Student: The target is a JAB domain-containing protein from Methanobacterium.

Target sequence: MSKIKFKSLNNEFCVEINDLIISNIQNICIDARTNETGGILIGNYLDKNNAIIIEITGPSKDSKQSACKFNSGINGLIKLLNNKWNLGQYYIGEWHSHPDSSPQPSKIDDMQMKKLSIDKALKCPEPILLIIGGNRDKGWELSVHVYTKDSKVPLVKEN

Starting binder: SPYDSALSMLQDVLDKAKRAGNKEMAKHLEKAMAILRKAKAEGKEYPSDEDYDKIRSELIEALNQ

Predicted structure:
């Protein structure tokens, strides 16, 4: 099971994610077809500036008020909370798709992530945004950014 | 019901949070549980979009306490 690392140019931030989580994101995107989909990133910090994405949730899009939102969204979070004492799993950011498009964040994405970075109740001052663009046929592209109240820091995939 | 299962699991988490002395986590859990109880009392099979968002926010905030 291989891990993929993304680093900022100055090596200040590093984000790890394994191939299984990326494959899961891709499958969620395939099932959503042309609809934008997304969820939250759950993970842990290896140290101050190094994060590992351990889990994702979905859905977060507004298309349904169904059993799916309750079962995967709410019940998923309750299960994480129940296991928290042994695992140290935290909300560390957001993910979403840009179907058939570039994975680069929009200005709306930037504003939302800035709001998250300053939300004192959330206690996540450096939230991660992972965007998946493209499609199965033409290929998938990822972008990873870390936001702070003052900055938007792109991370580049490491070989 | 989906509410009863979620509320039972949340009670277990709340008890753990209180035993650990994590008052902020307990506060967020209690808020989420209150919204779930209200939604159950309204007779809806699942929470409204507004209630879903509030519950989700409280649970995310609890997770990071």
């Amino acid at each position: 099971m291989s891990k993929i690392k993304f680093k900022s140019l100055n090596n200040e931030f590093c984000v790890e994610i394994n191939d299984l989580i990326i494959s899961n994101i891709q499958n969620i995107c395939i099932d959503a077809r042309t609809n934008e989909t997304g969820g939250i990133l759950i993970g842990n910090y290896l140290d101050k500036n190094n994060a590992i994405i351990i889990e994702i949730t979905g859905p977060s899009k507004d298309s349904k008020q169904s059993a799916c939102k309750f079962n995967s969204g709410i019940n998923g979070l309750i299960k994480l909370l129940n296991n928290k004492w042994n695992l140290g799993q935290y909300y560390i950011g957001e993910w979403h798709s840009h179907p058939d498009s570039s994975p680069q964040p929009s200005k709306i994405d930037d504003m939302q992530m800035k709001k998250l970075s300053i939300d004192k109740a959330l206690k996540c001052p450096e939230p991660i945004l992972l965007i998946i663009g493209g499609n199965r046929d033409k290929g998938w592209e990822l972008s990873v950014h870390v936001y702070t109240k003052d900055s938007k820091v792109p991370l580049v995939k490491e070989n | 019901s989906p509410y009863d299962s979620a509320l039972s699991m949340l009670q277990d988490v709340l008890d753990k949070a209180k035993r650990a002395g994590n008052k902020e986590m307990a506060k967020h859990l209690e808020k989420a549980m209150a919204i779930l109880r209200k939604a159950k009392a309204e007779g809806k099979e699942y929470p409204s979009d507004e209630d879903y968002d509030k519950i989700r926010s409280e649970l995310i905030e609890a997770l990071n306490q």

Tutor: All the structures and effects here are computed, and none is confirmed by experiment.

Student: How does binding shift, if at all, with the binder's Asn64 to Tyr?

Tutor: It is predicted to shift sharply downward. Asn64, at the end of the third helix, packs against the target's Tyr90 and Tyr91 and hydrogen-bonds to the backbone of Tyr91 and Leu122. With tyrosine, no reliable binding arrangement emerges. A bulky ring probably cannot reproduce the small amide's bonds. The starting design remains our baseline, the best so far.

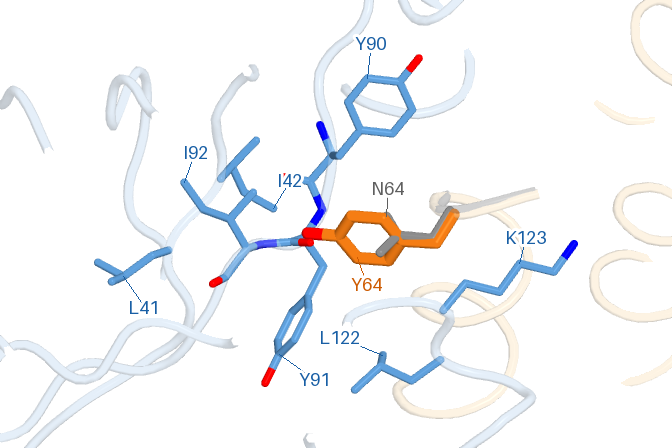
Asn64 to Tyr, overlaid on the earlier pose near target Tyr90, Tyr91 and Leu122, with the old side chain gray, the new one orange and target residues blue. In every panel, a dashed line is a polar contact in that particular model; the description keeps to bonds found in a majority of the models.

Student: What consequence does Arg56 to Tyr have?

Tutor: Predicted binding is essentially unchanged. Arg56, in the third helix, only grazes the target's Ile40, Leu77 and Glu94. Tyrosine rests against Ile40, Gly73 and Leu77, and the binder's Tyr52 gains a hydrogen bond to the backbone of target Lys69. The added contact brings no clear benefit, so arginine stays.

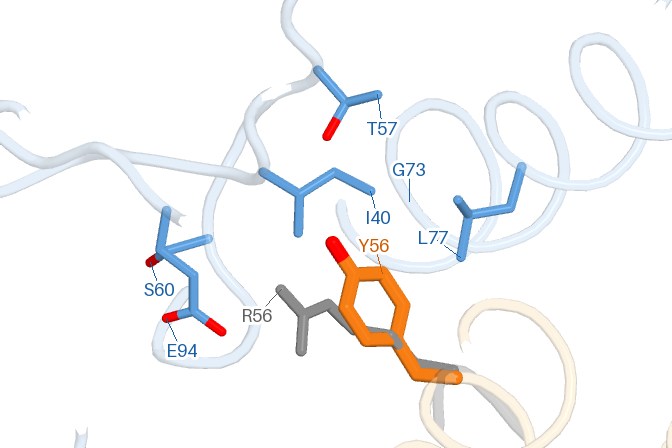
Arg56 to Tyr, near target Ile40, Gly73, Leu77 and Glu94.

Student: Does Pro47 to Ser compromise binding relative to the baseline?

Tutor: No, it roughly matches it in the prediction. Pro47, in the loop before the third helix, lies against the target's Phe70. Serine gives up that contact, while the binder's Leu59 picks up target Ile74. The proline seems dispensable here, but without a gain we keep it.

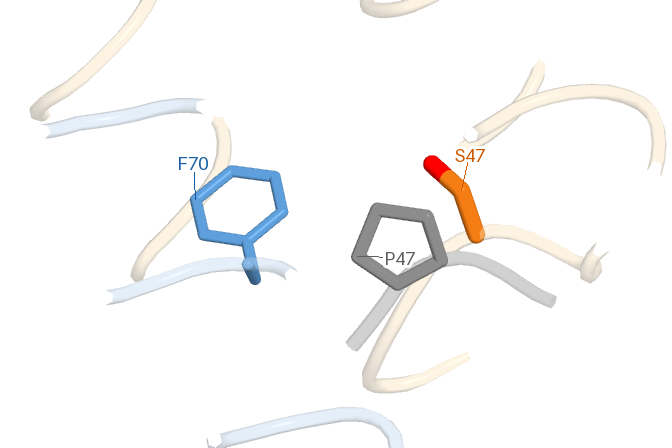
Pro47 to Ser, beside target Phe70.

Student: Would you expect Ala26 to Val to destabilise the complex?

Tutor: No, its computed stability stays about the same. Neither residue at this second-helix position makes lasting contact with the target, so the extra bulk has nothing there to grip. The baseline stands.

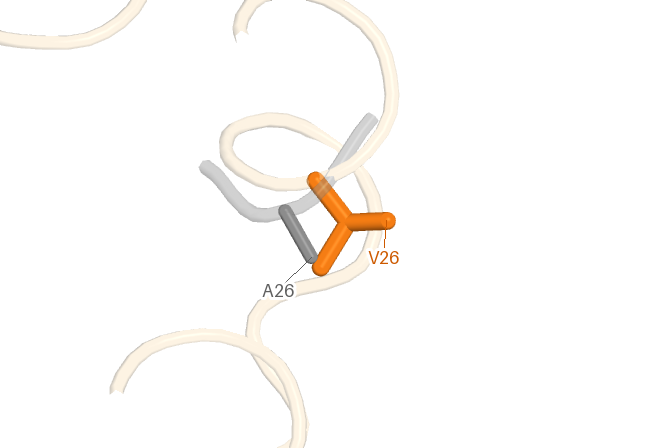
Ala26 to Val, with no target residue close enough to show.

Student: Is Ala62 to Met expected to enhance or reduce affinity?

Tutor: It is expected to reduce it. Ala62, in the third helix, just brushes the target's Leu81. Methionine packs against it, and the binder's Met9 and Leu59 gain contacts. However, binder Val13 loses target Leu81, Met25 loses Lys84, and Gln65 loses its hydrogen bond to Lys123. The longer side chain may nudge its neighbours out of place, so we keep alanine.

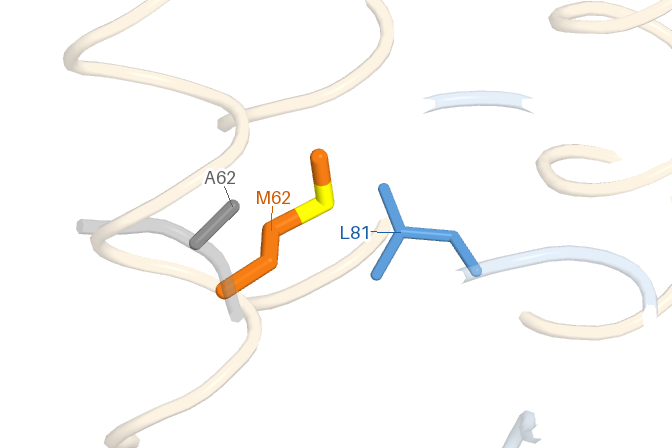
Ala62 to Met, beside target Leu81.

Student: Which way does binding move with Gln65 to Leu?

Tutor: Steeply downward, according to the prediction. Gln65, the binder's last residue, hydrogen-bonds to the target's Lys123 and the backbone of Ala121. Leucine's side chain cannot form hydrogen bonds, and the variant has no convincing placement on the target. That suggests a polar anchor matters here, and glutamine stays.

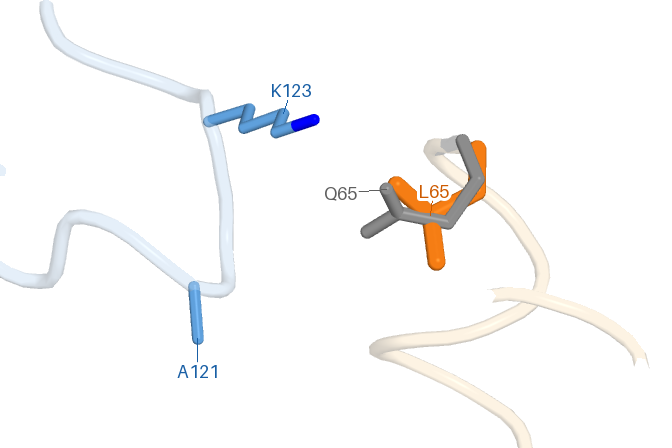
Gln65 to Leu, near target Ala121 and Lys123.

Student: What do Met9 to Val and Lys16 to Leu do together?

Tutor: Predicted binding becomes much weaker. Both sit in the first helix, where Met9 packs on the target's Ile78, and Lys16 hydrogen-bonds to Asn82 and lies against Trp85. The variant yields no trustworthy complex. Valine has less reach and leucine lacks the amino group, so either could be responsible. Neither is kept.

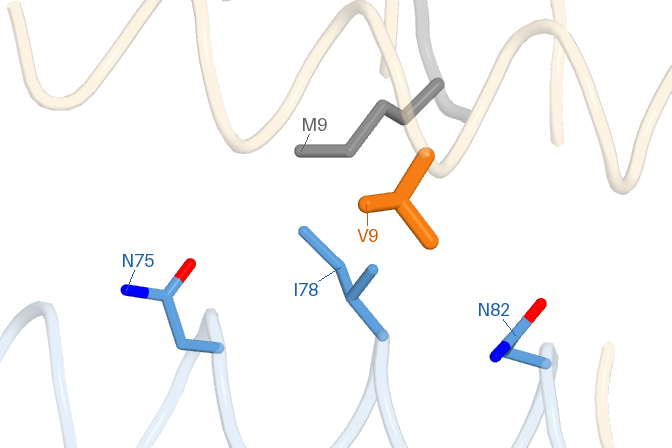
Met9 to Val, near target Asn75, Ile78 and Asn82.

Student: Does Leu36 to Tyr compromise binding?

Tutor: Yes, severely, in the model. Leu36 reaches from the second helix to the target's Phe70. With tyrosine, the binder's position becomes uncertain. Perhaps the larger ring and its hydroxyl fit poorly into this nonpolar patch. Leucine stays.

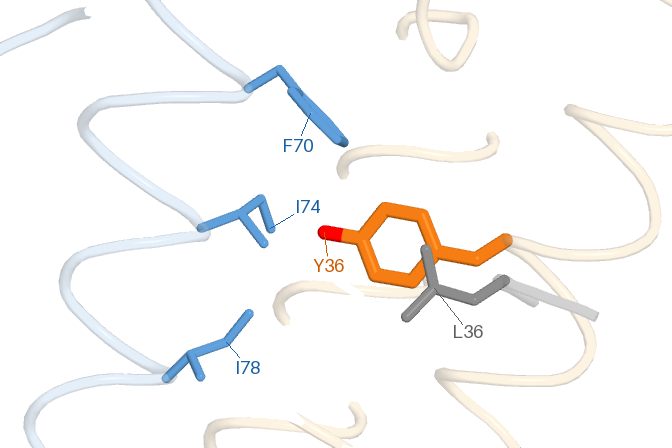
Leu36 to Tyr, near target Phe70, Ile74 and Ile78.

Student: Would Pro2 to Asp destabilise the complex?

Tutor: No, the complex is predicted to be stabilised. Both residues touch the target's Phe70, so the contacts don't explain the gain. Aspartate often suits the start of a helix, where backbone amides lack partners, and it may steady the binder's first helix. Asp2 joins the baseline.

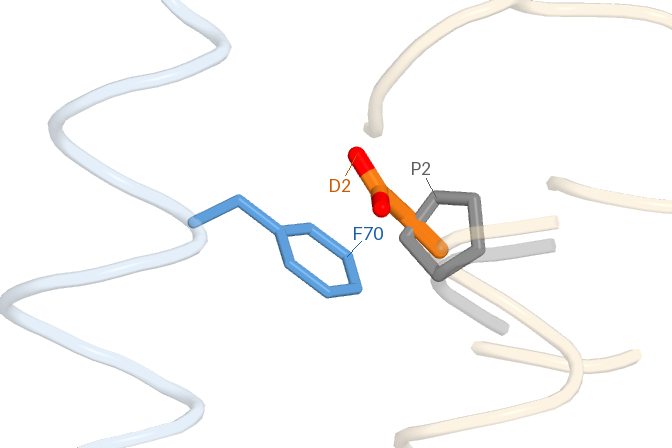
Pro2 to Asp, beside target Phe70.

Student: Should Tyr52 to His with Leu59 to Asn enhance or reduce affinity?

Tutor: The pair is expected to reduce it greatly. From the third helix, Tyr52 packs against the target's Lys69 and Ile74, and Leu59 against Ile74, Leu77 and Leu81. The variant finds no dependable bound position. Smaller, more polar side chains probably cover this greasy surface poorly, though this step cannot separate their effects. The baseline is unchanged.

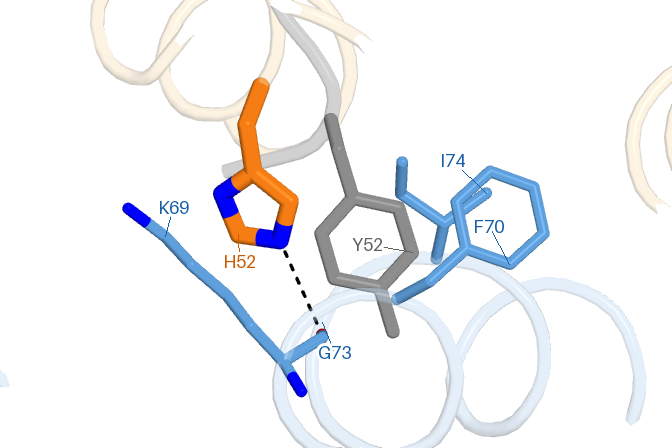
Tyr52 to His, near target Lys69, Phe70, Gly73 and Ile74.

Student: How does binding shift with Glu61 to Tyr?

Tutor: It shifts upward in the prediction. Glu61, in the third helix, touches the target's Ala121 but puts a negative charge close to Asp119. Tyrosine removes that likely repulsion, hydrogen-bonds to Asp119, and packs against Asp119, Ala121 and Leu122. The binder's Val13 and Ala17 also reach target Trp85. Tyr61 is carried forward alongside Asp2.

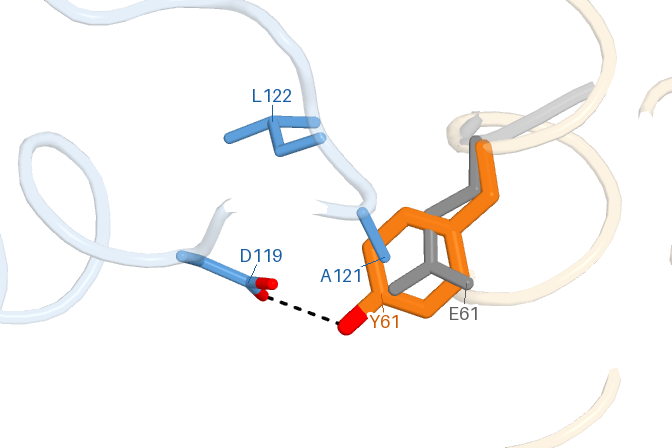
Glu61 to Tyr, near target Asp119, Ala121 and Leu122.

Student: What follows from Tyr46 to Phe together with Pro47 to Leu?

Tutor: Modelled binding becomes far weaker. In the binder's loop, Tyr46 covers the target's Ser66, Ala67 and Phe70, whereas phenylalanine keeps only Ala67. Leu47 still touches Phe70, as proline does. Farther away, binder Lys16 loses a hydrogen bond to target Asn82, and Met25 loses Lys84. The earlier tolerance of serine at 47 casts suspicion on the missing tyrosine hydroxyl, but leucine's bulk could also matter. We keep neither.

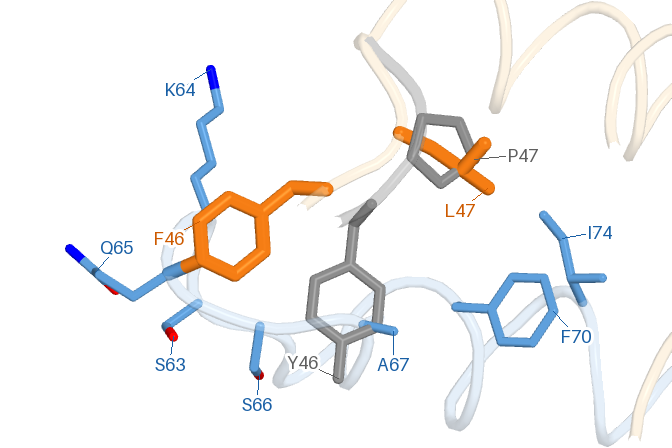
Tyr46 to Phe and Pro47 to Leu, near target Ser66, Ala67 and Phe70.

Student: Do Pro47 to Ala and Tyr61 to Leu compromise binding?

Tutor: Yes, the predicted loss is large. Ala47 lets go of the target's Phe70. Leu61 retains Ala121 and Leu122 but loses both the packing and the hydrogen bond with Asp119. Binder Ala17, Tyr46 and Asn64 also lose contacts with target Trp85, Phe70 and Tyr90, respectively. Since serine at 47 drops Phe70 harmlessly, losing Tyr61 seems the likelier cause, though it isn't isolated here. The baseline holds.

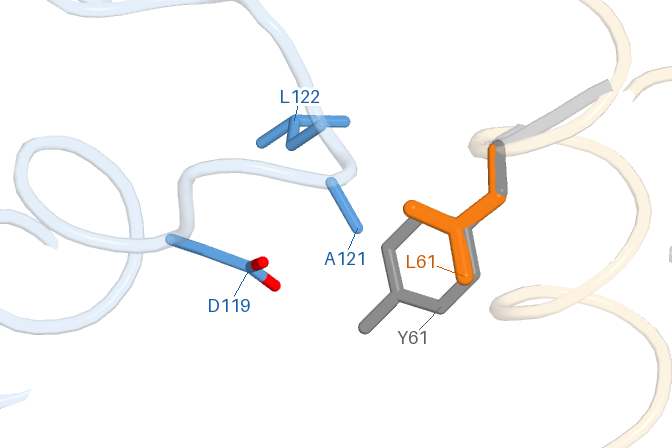
Tyr61 to Leu, near target Asp119, Ala121 and Leu122.

Student: Would you expect Asp49 to Tyr to destabilise the complex?

Tutor: No, predicted stability is about the same. Asp49, early in the third helix, forms a salt bridge with the target's Lys69. Tyrosine instead packs against target Lys64 and Lys69 and hydrogen-bonds to the Lys64 backbone. It looks like an even trade, and aspartate stays.

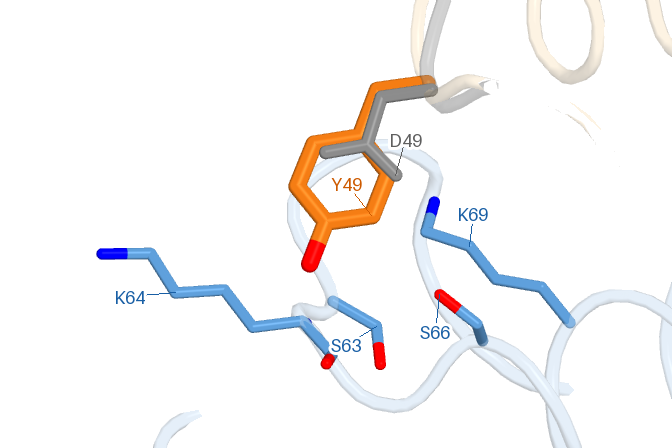
Asp49 to Tyr, near target Lys64 and Lys69.

Student: Is Ala62 to Asp affinity-enhancing or affinity-reducing?

Tutor: It is expected to be strongly reducing. Aspartate presses on the target's Leu81, which alanine hardly reaches. Binder Met9 swaps target Ile78 for Asn75, Val13 loses Trp85, and Met25 loses Lys84. As with methionine, added size may disturb the fit, and a charge against leucine probably costs more still. We keep alanine.

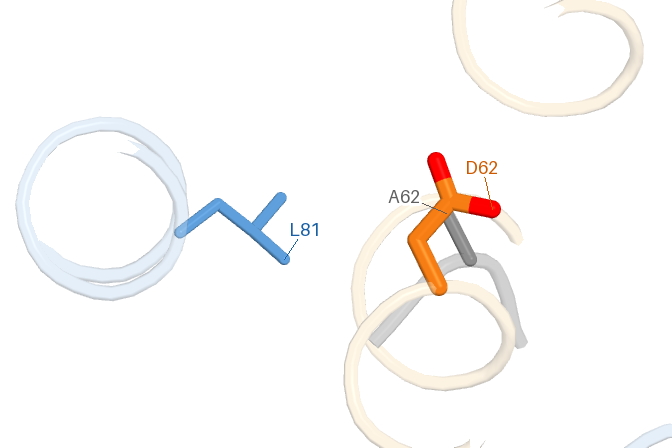
Ala62 to Asp, beside target Leu81.

Student: Does binding shift with Ala62 to Gly?

Tutor: Not appreciably, in the prediction. Like alanine, glycine only skims the target's Leu81, and the binder's Leu29 gains contact with that residue. Taken with methionine and aspartate, this suggests that position 62 mainly needs to stay small. The baseline retains alanine.

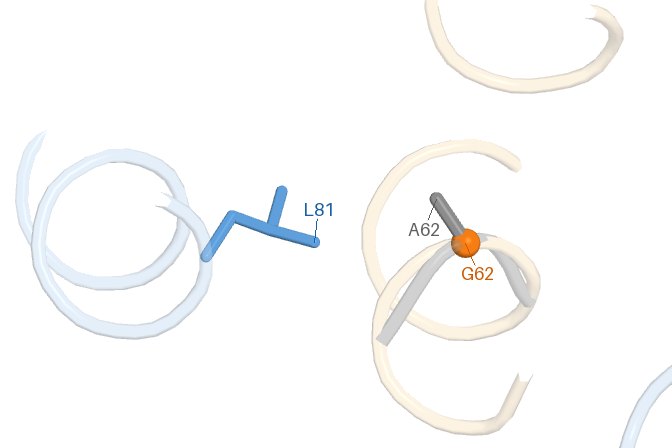
Ala62 to Gly, beside target Leu81.

Student: What consequence do Leu63 to Phe and Asn64 to Gln have?

Tutor: Predicted binding becomes stronger. At the end of the third helix, Leu63 touches the target's Leu80, Leu81, Tyr90 and Tyr91, with a backbone hydrogen bond to Lys84. Phenylalanine instead lies against Leu81, Asn82 and Trp85. Gln64 preserves the hydrogen bonds to the backbone of target Tyr91 and Leu122, and trades packing on Tyr90 for Leu122.

The binder's Met9 gains target Asn75 and Lys79, and Tyr52 gains Ser60, while Ala6 loses Phe70 and Val13 loses Leu81 and Asn82. The ring may suit the surface by Trp85 while glutamine supplies the amide that tyrosine lacks, but neither can take sole credit. Both enter the baseline.

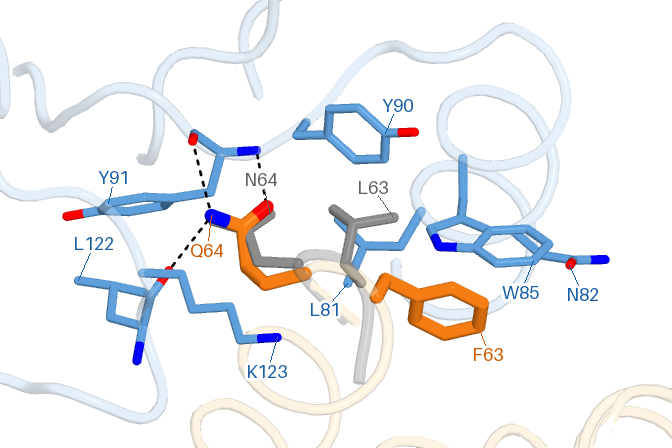
Leu63 to Phe and Asn64 to Gln, near target Leu81, Asn82, Trp85, Tyr91 and Leu122.

Student: Which design is best overall?

Tutor: The one combining Pro2 to Asp, Glu61 to Tyr, Leu63 to Phe and Asn64 to Gln. It is predicted to bind far better than the starting design, and its interface is modelled with confidence.

Final binder: SDYDSALSMLQDVLDKAKRAGNKEMAKHLEKAMAILRKAKAEGKEYPSDEDYDKIRSELIYAFQQ

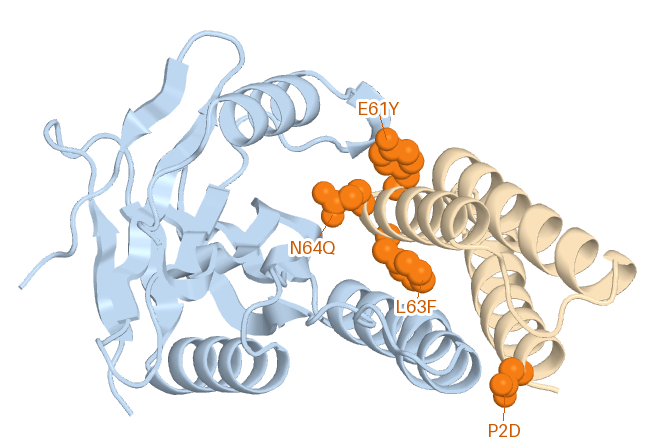
The final complex, with the target pale blue, the binder pale orange and the mutated side chains as orange spheres.

Student: So what does this target want from a binder?

Tutor: The predictions favor nonpolar cover along the target's Phe70, Ile74, Leu77, Ile78, Leu81 and Trp85. The binder supplies it through Met9, Leu10, Met25, Tyr46, Tyr52, Ile55, Leu59 and Phe63, although evidence for these comes from paired mutations or contacts alone.

Around the binder's C-terminus, they favor hydrogen-bonding side chains: tyrosine at 61 for target Asp119, an amide at 64 for the backbone of Tyr91 and Leu122, and glutamine at 65 for Ala121 and Lys123. Binder position 62 does best small, and aspartate is preferred to proline at 2. The single substitutions at 26, 47, 49 and 56 make little difference.

They disfavor a negative charge facing target Asp119, tyrosine at binder position 36 or 64, methionine or aspartate at 62, leucine at 65, and making 52 and 59 more polar together. Extra contact alone does not reliably improve predicted binding.